Biochemist: The target is the YjcQ protein from an unclassified Bacillus, possibly just one domain of it: MFKEKLQLAILKEIKTGNKNFTRQKLQFSPTLLSEIIFDLVKNRLIADADFYRDGKYDLSTAELTLIGERYLHDHSDILCDYKGLSSINDWLKIDIKRG

The starting binder is an antibody Fv: VH: QVQLQQSGPELVKPGASVKISCKASGYTFTKDFANWVKQRPGQGLEWIGRINMNNGNTNYSEKFKGKATLTADKSSSTAYMHLSSLTSVDSAVYFCARYFRRSDGGYRGDYWGQGTSVTVSS VL: DILLTQSPAILSVSPGERVSLSCRASQSVVNNLHWYQQRTNGSPRPLIKYADELESGIPSRFSGSGSGTDFTLNINSVESEDIADYFCQQIFMAVRTFGAGTKLELK

Folding the sequences together gives this model.
Amino acid sequence: MFKEKLQLAILKEIKTGNKNFTRQKLQFSPTLLSEIIFDLVKNRLIADADFYRDGKYDLSTAELTLIGERYLHDHSDILCDYKGLSSINDWLKIDIKRG
Amino acid sequence: QVQLQQSGPELVKPGASVKISCKASGYTFTKDFANWVKQRPGQGLEWIGRINMNNGNTNYSEKFKGKATLTADKSSSTAYMHLSSLTSVDSAVYFCARYFRRSDGGYRGDYWGQGTSVTVSS
Amino acid sequence: DILLTQSPAILSVSPGERVSLSCRASQSVVNNLHWYQQRTNGSPRPLIKYADELESGIPSRFSGSGSGTDFTLNINSVESEDIADYFCQQIFMAVRTFGAGTKLELK
């Protein structure tokens, strides 16, 4: 659920044009964020992401595919309380407060 | 109907430079990348680089850094490639390949120009 | 840069035969691999995008498969008009690369 929530949030941010996560100080490892981006490409949810041999990526030209749009629409209930990148850490922790 | 028109053949001497153009017509584009590809006679395809027509950002194959410079004129939908310090190994056909989406949300495509022959003769 | 190795380099066939052309990447390109056809003196013609999506206007006898490092272009029943060079290209890395190509020729 945590990775699914993060994947959906990132997918929604890409859809709305927020494609520069390197300026955000997310509380997740750079490795986890790279894994999510790679998985979005692998599952054909986004296209036109660029990857570099040093492991960096660039989402400035990335867009959702039709599959990605459908996926986001079908899971929109998971995103109902999502308020954007500024609150993403708190939103992701809601389900783990009880653990 | 998307059409890509490249500039005509070039016959030049060693040490010269050339500038090749690639104009797209038929639609206004919301996303447009111009890729450049080299093909020497009887050889395969070599990717040179690409330019984002909207923001001017470029990526180059390491082999062509210092040889090729890509620019764009968004208002005319024309991509340019400048090749410098030409030698015989630069004799080739140079293709423009555009990947874009129409502003009306229509067909996404990968379109190729007719190629521009550059011949460097001593 | 990602190396794409195409095999065989030359494939001789008769009309009606099923053929398979291989493209192997030096590292995973996920599904970000395209196939092109190039006839003599022609421009490259897009055939397959993202490993298995047939381009508009391409005959259904063409198909693509694979992911990661191993990719295949199939021609179910070769026609004389299919005689051409075939190239794979990876578009996963910002620095794109092509394979060296497979020449398809008549026996």

Where do they meet?

Structural biologist: The site spans the target's helical F38, V41 and K42, strand residues D50, F51 and Y52, and loop residues including R44, D48, R53, T61 and E63. All structures and binding outcomes here are computed predictions, with no experimental measurements behind them. Binder residues carry VH or VL, unmarked residues are the target's, and numbering is sequential along each chain.

Biochemist: What does VH N59Y do?

Structural biologist: VH N59, in CDR-H2, only grazes Y52. The swap is predicted to weaken binding, so the starting design remains the parent sequence, the one each variant is built on and compared with. The variant cannot be placed reliably on the target. A bulky ring may fit poorly at this edge.

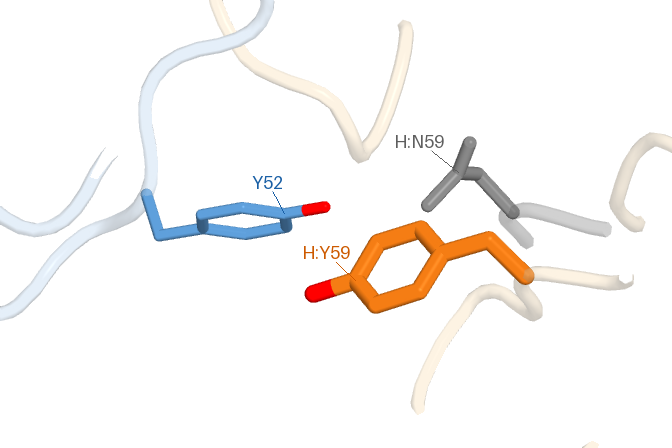
VH N59Y is shown near target Y52, with the old side chain gray, the new one orange and the target blue. Only one of the repeated predictions is pictured each time, with dashes for its possible hydrogen bonds; the text counts only contacts that most of the models share.

Biochemist: And VH K31Y, in CDR-H1?

Structural biologist: The lysine lies against T61 and E63 and hydrogen-bonds to the T61 backbone. Tyrosine is predicted to be tolerated, with no real gain, so it is not kept. It hydrogen-bonds to K19, while VH R101 picks up the T61 backbone bond and a salt bridge with D48. Gains and losses probably cancel.

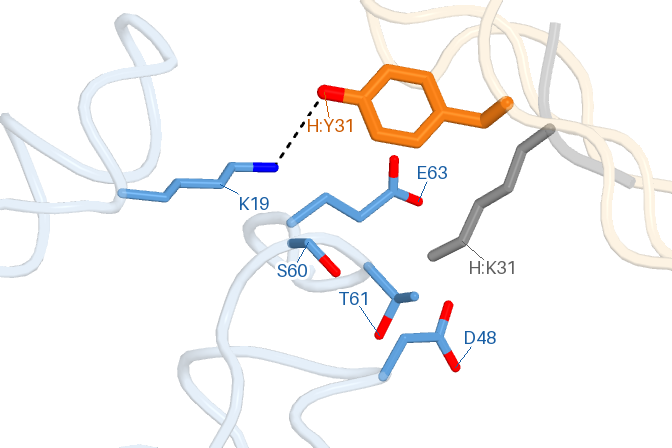
VH K31Y is shown with target K19, D48, T61 and E63.

Biochemist: What about VL N31D?

Structural biologist: This CDR-L1 asparagine lightly brushes V41, K42 and R44. Aspartate is predicted to be severely damaging, and no dependable binding arrangement emerges. An acid might seem suited to two basic neighbours, so the contacts do not explain the result.

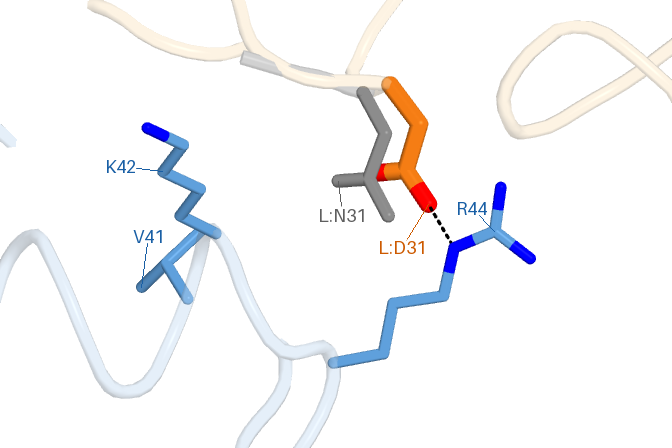
VL N31D appears beside target V41, K42 and R44.

Biochemist: How does VL A94D fare?

Structural biologist: The alanine, in CDR-L3, rests on D50 and Y52, and its backbone hydrogen-bonds to that of F51. This variant is expected to be a much weaker binder. Its placement is uncertain, but a carboxylate here would probably be repelled by D50 and be costly to strip of water.

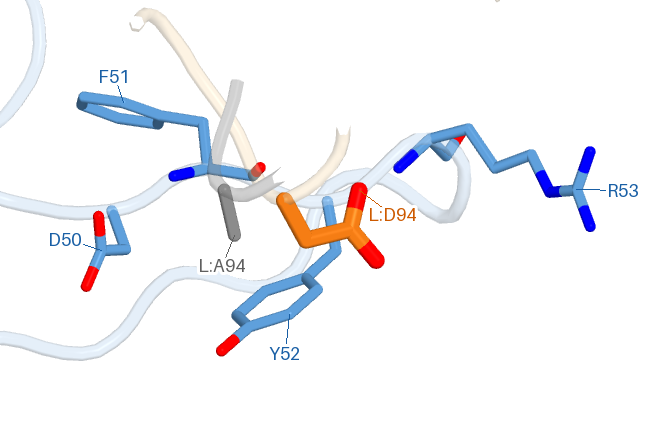
VL A94D is overlaid on the parent sequence's pose, with target D50, F51, Y52 and R53.

Biochemist: What happens with VH R50Y?

Structural biologist: That CDR-H2 arginine forms a salt bridge with D50. Replacing it is predicted to weaken binding, and leaves no trustworthy pose. The likely cost is the charge pairing, which neutral tyrosine cannot supply.

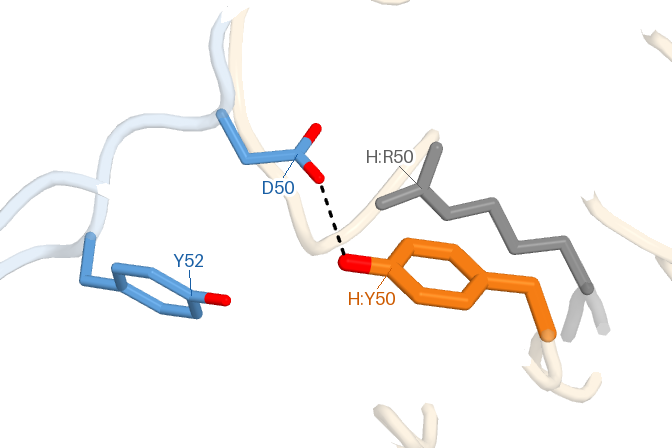
VH R50Y is shown with target D50 and Y52.

Biochemist: And VL V30A + VL F92L?

Structural biologist: VL V30, in CDR-L1, touches F38, V41 and K42. VL F92, in CDR-L3, sits against F38 and F51 and shares a backbone hydrogen bond with F51. Together the swaps are predicted to strengthen binding, and this becomes the parent sequence. Alanine keeps F38 and K42 but gives up V41, while leucine preserves the phenylalanine's contacts. Smaller side chains may let both loops settle around F38, though this variant cannot apportion the credit.

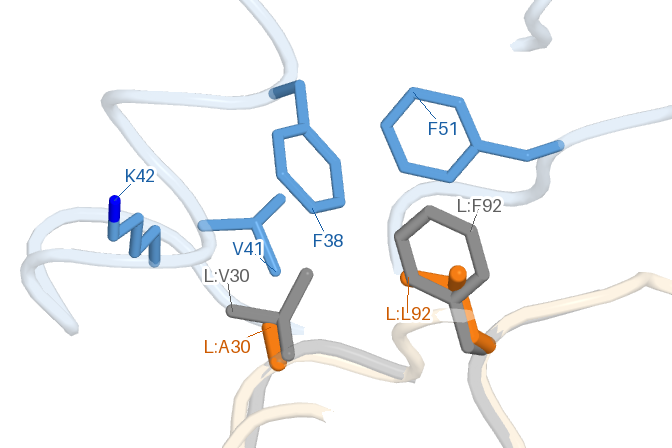
VL V30A + VL F92L is shown with target F38, V41, K42 and F51.

Biochemist: From there, what does VL A30Y do?

Structural biologist: The alanine contacts F38 and K42, and tyrosine in its place is predicted to be damaging. The ring reaches the same two residues. Elsewhere, VH N59 gains a hydrogen bond to Y52 and VH K31 loses its bond to the T61 backbone, suggesting that the bulk shifts how the Fv sits.

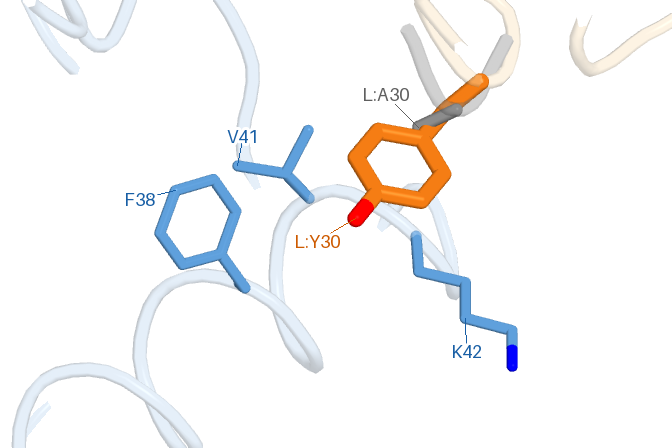
VL A30Y appears with target F38, V41 and K42.

Biochemist: How about VH K31N?

Structural biologist: In this parent sequence, the lysine bonds to the T61 backbone and pairs with E63, but lies near the similarly charged K19. Asparagine is predicted to be tolerated, leaving binding about level, and is not adopted. It simply rests on T61. Relief from repulsion may offset the lost polar contacts.

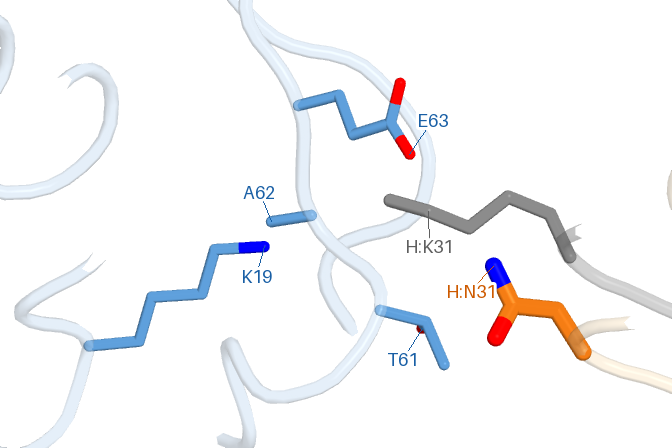
VH K31N is shown among target K19, T61, A62 and E63.

Biochemist: What comes of VL N31Y?

Structural biologist: The asparagine now lies against R44. Tyrosine is predicted to be advantageous and joins the parent sequence. It also contacts R44, and VL Y50 gains a backbone hydrogen bond to that residue. An aromatic face plausibly offers the arginine's flat guanidinium group a broader resting surface.

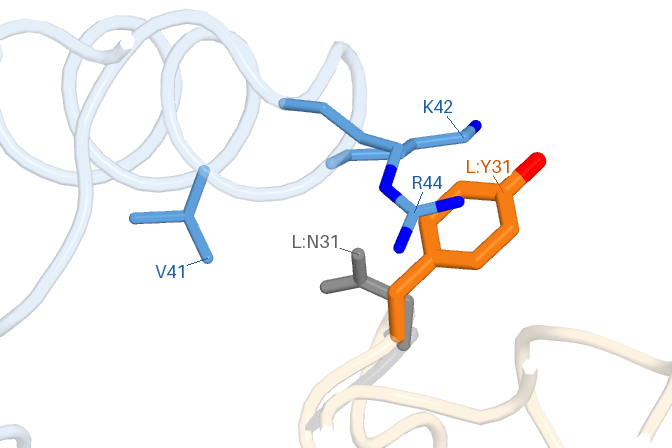
VL N31Y is shown beside target V41, K42 and R44.

Biochemist: And VL Y31W + VL R96G?

Structural biologist: The tyrosine leans on R44, while VL R96, in CDR-L3, forms a salt bridge with D50. The pair is predicted to weaken binding greatly, and its position on the target is unresolved. Tryptophan could be too large, or glycine could cost a charge pair and loosen the loop. Neither swap can be blamed alone.

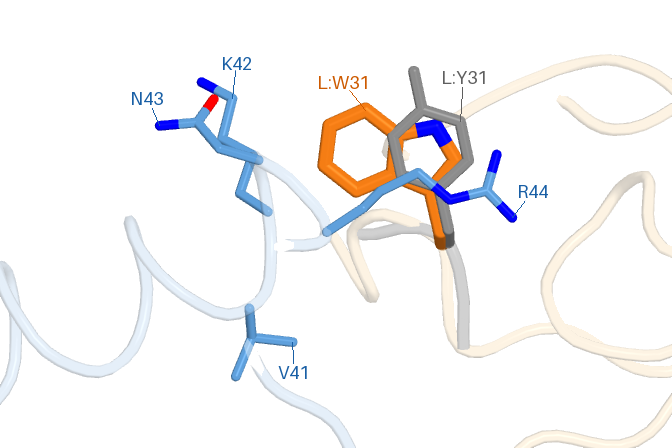
The VL Y31W swap is overlaid on the parent sequence's pose, with target V41, K42, N43 and R44.

Biochemist: What about VL A30V, restoring the original residue?

Structural biologist: At this point the alanine touches just F38. With valine, the Fv is expected to be a much weaker binder. Valine adds contact with K42, and hydrogen bonds appear from VH N59 to Y52 and from VL Y31 to the V41 backbone, but VL Y50 loses its bond to R44. As with tyrosine here, extra bulk seems to displace the binder, even as contacts are added.

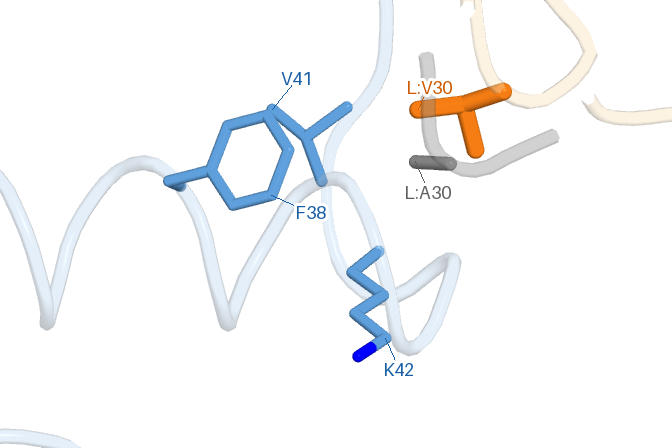
VL A30V is shown with target F38, V41 and K42.

Biochemist: How does VL D52E turn out?

Structural biologist: This CDR-L2 aspartate makes a salt bridge with R44. Lengthening it is predicted to be damaging. Glutamate keeps the bridge, and VL Y31 gains contact with V41 and a hydrogen bond to the I46 backbone. However, R44 loses both its bond to VL Y50 and its salt bridge with VL E53. The extra methylene probably disturbs the arrangement around that arginine.

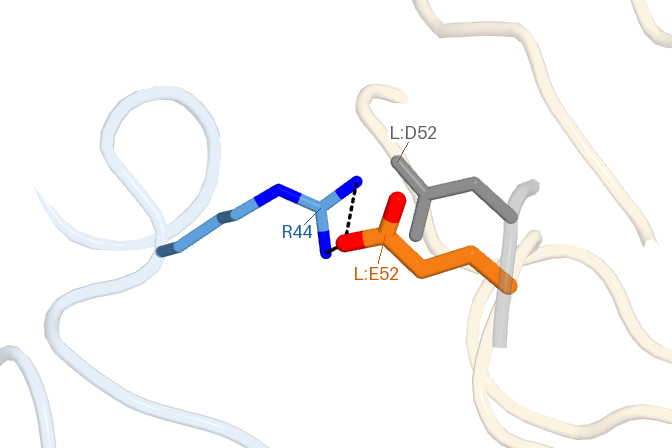
VL D52E appears next to target R44.

Biochemist: And VL Y31L?

Structural biologist: The tyrosine's partner is R44. Leucine is predicted to weaken binding sharply. It still touches R44, so the contacts alone do not account for this. My inference is that a branched aliphatic group cannot match a flat ring against arginine.

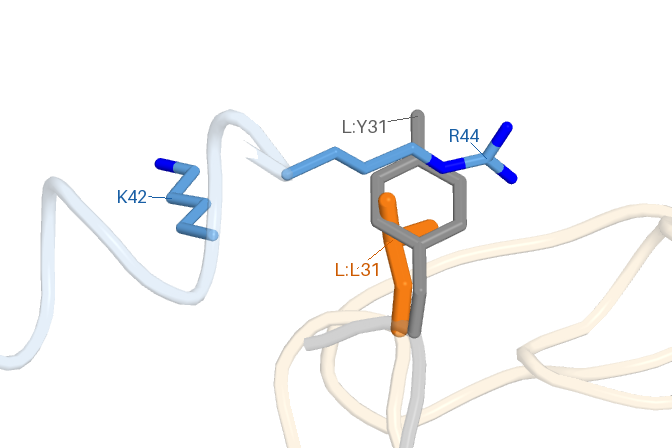
VL Y31L is shown with target K42 and R44.

Biochemist: What does VH K31L do?

Structural biologist: Here the lysine touches T61 and forms a salt bridge with E63. The leucine variant is expected to be a stronger binder and becomes the parent sequence. Leucine nestles against D48 and T61, and VH R101 gains a hydrogen bond to the T61 backbone. Lost are the VH F33 contact with T61, the VL Y50 hydrogen bond to D48 and the VL R96 bridge to D50. Since tyrosine and asparagine make little difference in earlier backgrounds, leucine's nonpolar shape probably matters more than removing the charge.

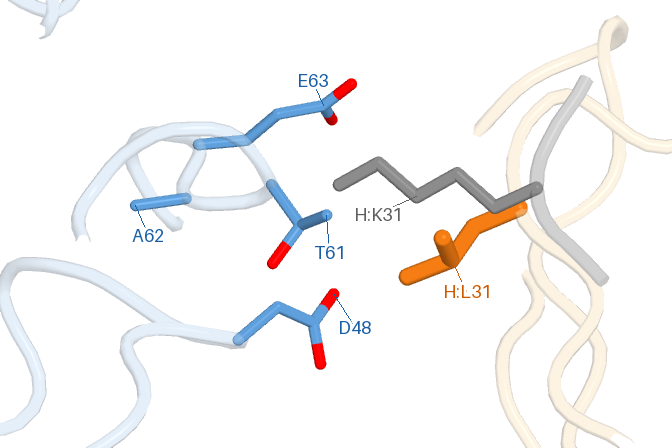
VH K31L is shown among target D48, T61, A62 and E63.

Biochemist: What about VH G109S + VL A94I?

Structural biologist: VH G109, in CDR-H3, has no consistent contact with the target. VL A94 still sits on D50 and Y52, backbone-bonded to F51. The combination is predicted to be highly damaging. Serine makes no lasting contact either, and isoleucine retains the alanine's. The interactions lost with VH K31L return, while VH L31 leaves D48. Isoleucine may crowd the strand, or serine may reshape CDR-H3, but their effects cannot be separated.

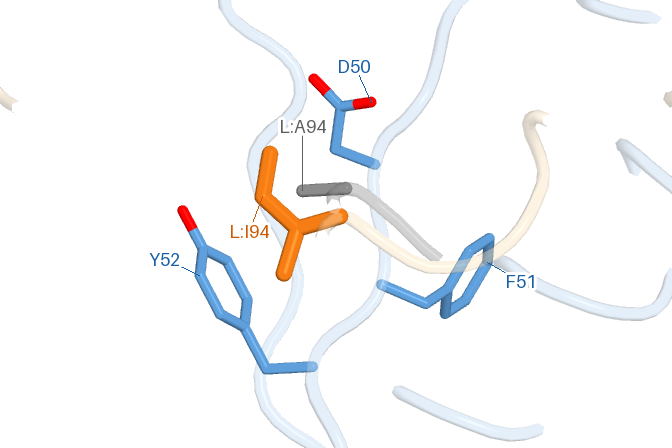
The VL A94I swap is shown with target D50, F51 and Y52.

Biochemist: And VH Y99D + VL Y50H?

Structural biologist: VH Y99, in CDR-H3, lies against D48 and hydrogen-bonds to it. VL Y50, in CDR-L2, has the backbone bond to R44. This variant is expected to be a far weaker binder, with no reliable pose. Aspartate could repel D48, and histidine could unsettle the R44 contact; either or both may be responsible.

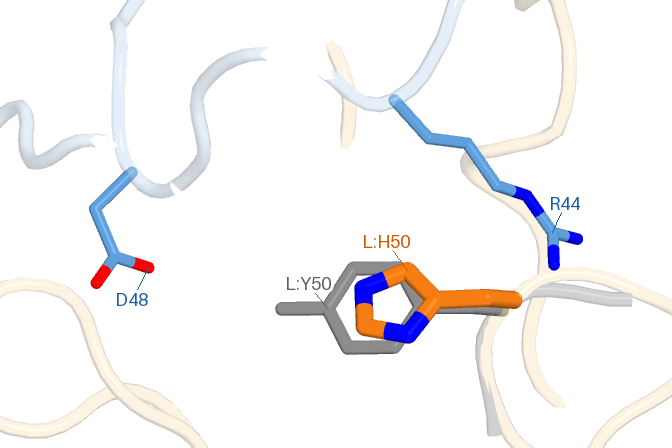
The VL Y50H swap is overlaid on the parent sequence's pose, with target R44 and D48.

Biochemist: Which design comes out best overall?

Structural biologist: The one carrying VH K31L + VL V30A + VL N31Y + VL F92L. Its interface is modelled with confidence, and it is expected to be a much stronger binder than the starting Fv. Its sequence is: VH: QVQLQQSGPELVKPGASVKISCKASGYTFTLDFANWVKQRPGQGLEWIGRINMNNGNTNYSEKFKGKATLTADKSSSTAYMHLSSLTSVDSAVYFCARYFRRSDGGYRGDYWGQGTSVTVSS VL: DILLTQSPAILSVSPGERVSLSCRASQSVAYNLHWYQQRTNGSPRPLIKYADELESGIPSRFSGSGSGTDFTLNINSVESEDIADYFCQQILMAVRTFGAGTKLELK

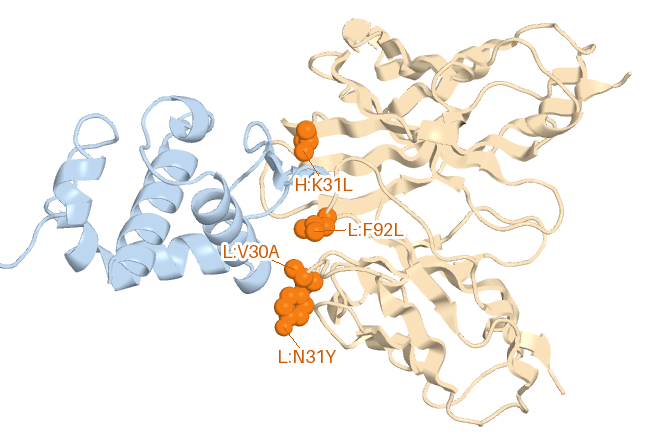
The whole final complex shows the target in pale blue and the binder in pale orange, with side chains that differ from the start as orange spheres.

Biochemist: So what does this target want from a binder?

Structural biologist: Around F38, the predictions favor a small residue, VL A30, over valine or tyrosine. Nonpolar VL L92 fits alongside it, though its own contribution is not isolated. At R44 they favor aromatic VL Y31 and the short acid VL D52, with the VL Y50 backbone bond intact. Along the strand, VL L92 and VL A94 pair with the F51 backbone, while VL M93 covers F51 and Y52.

The target's acids are met by arginines in the best model: VH R50 at D50, VH R101 at D48 and E63, and VH R108 at D48. VH Y99 also hydrogen-bonds to D48, and aliphatic VH L31 is favored between D48 and T61. The framework's VL D1 pairs with R53.

The predictions argue against aspartate at VL 31 or VL 94, leucine at VL 31, glutamate at VL 52, and tyrosine at VH 50 or VH 59. Overall, they favor side chains whose size and shape suit the site, since a complementary charge or an added contact does not by itself ensure better predicted binding.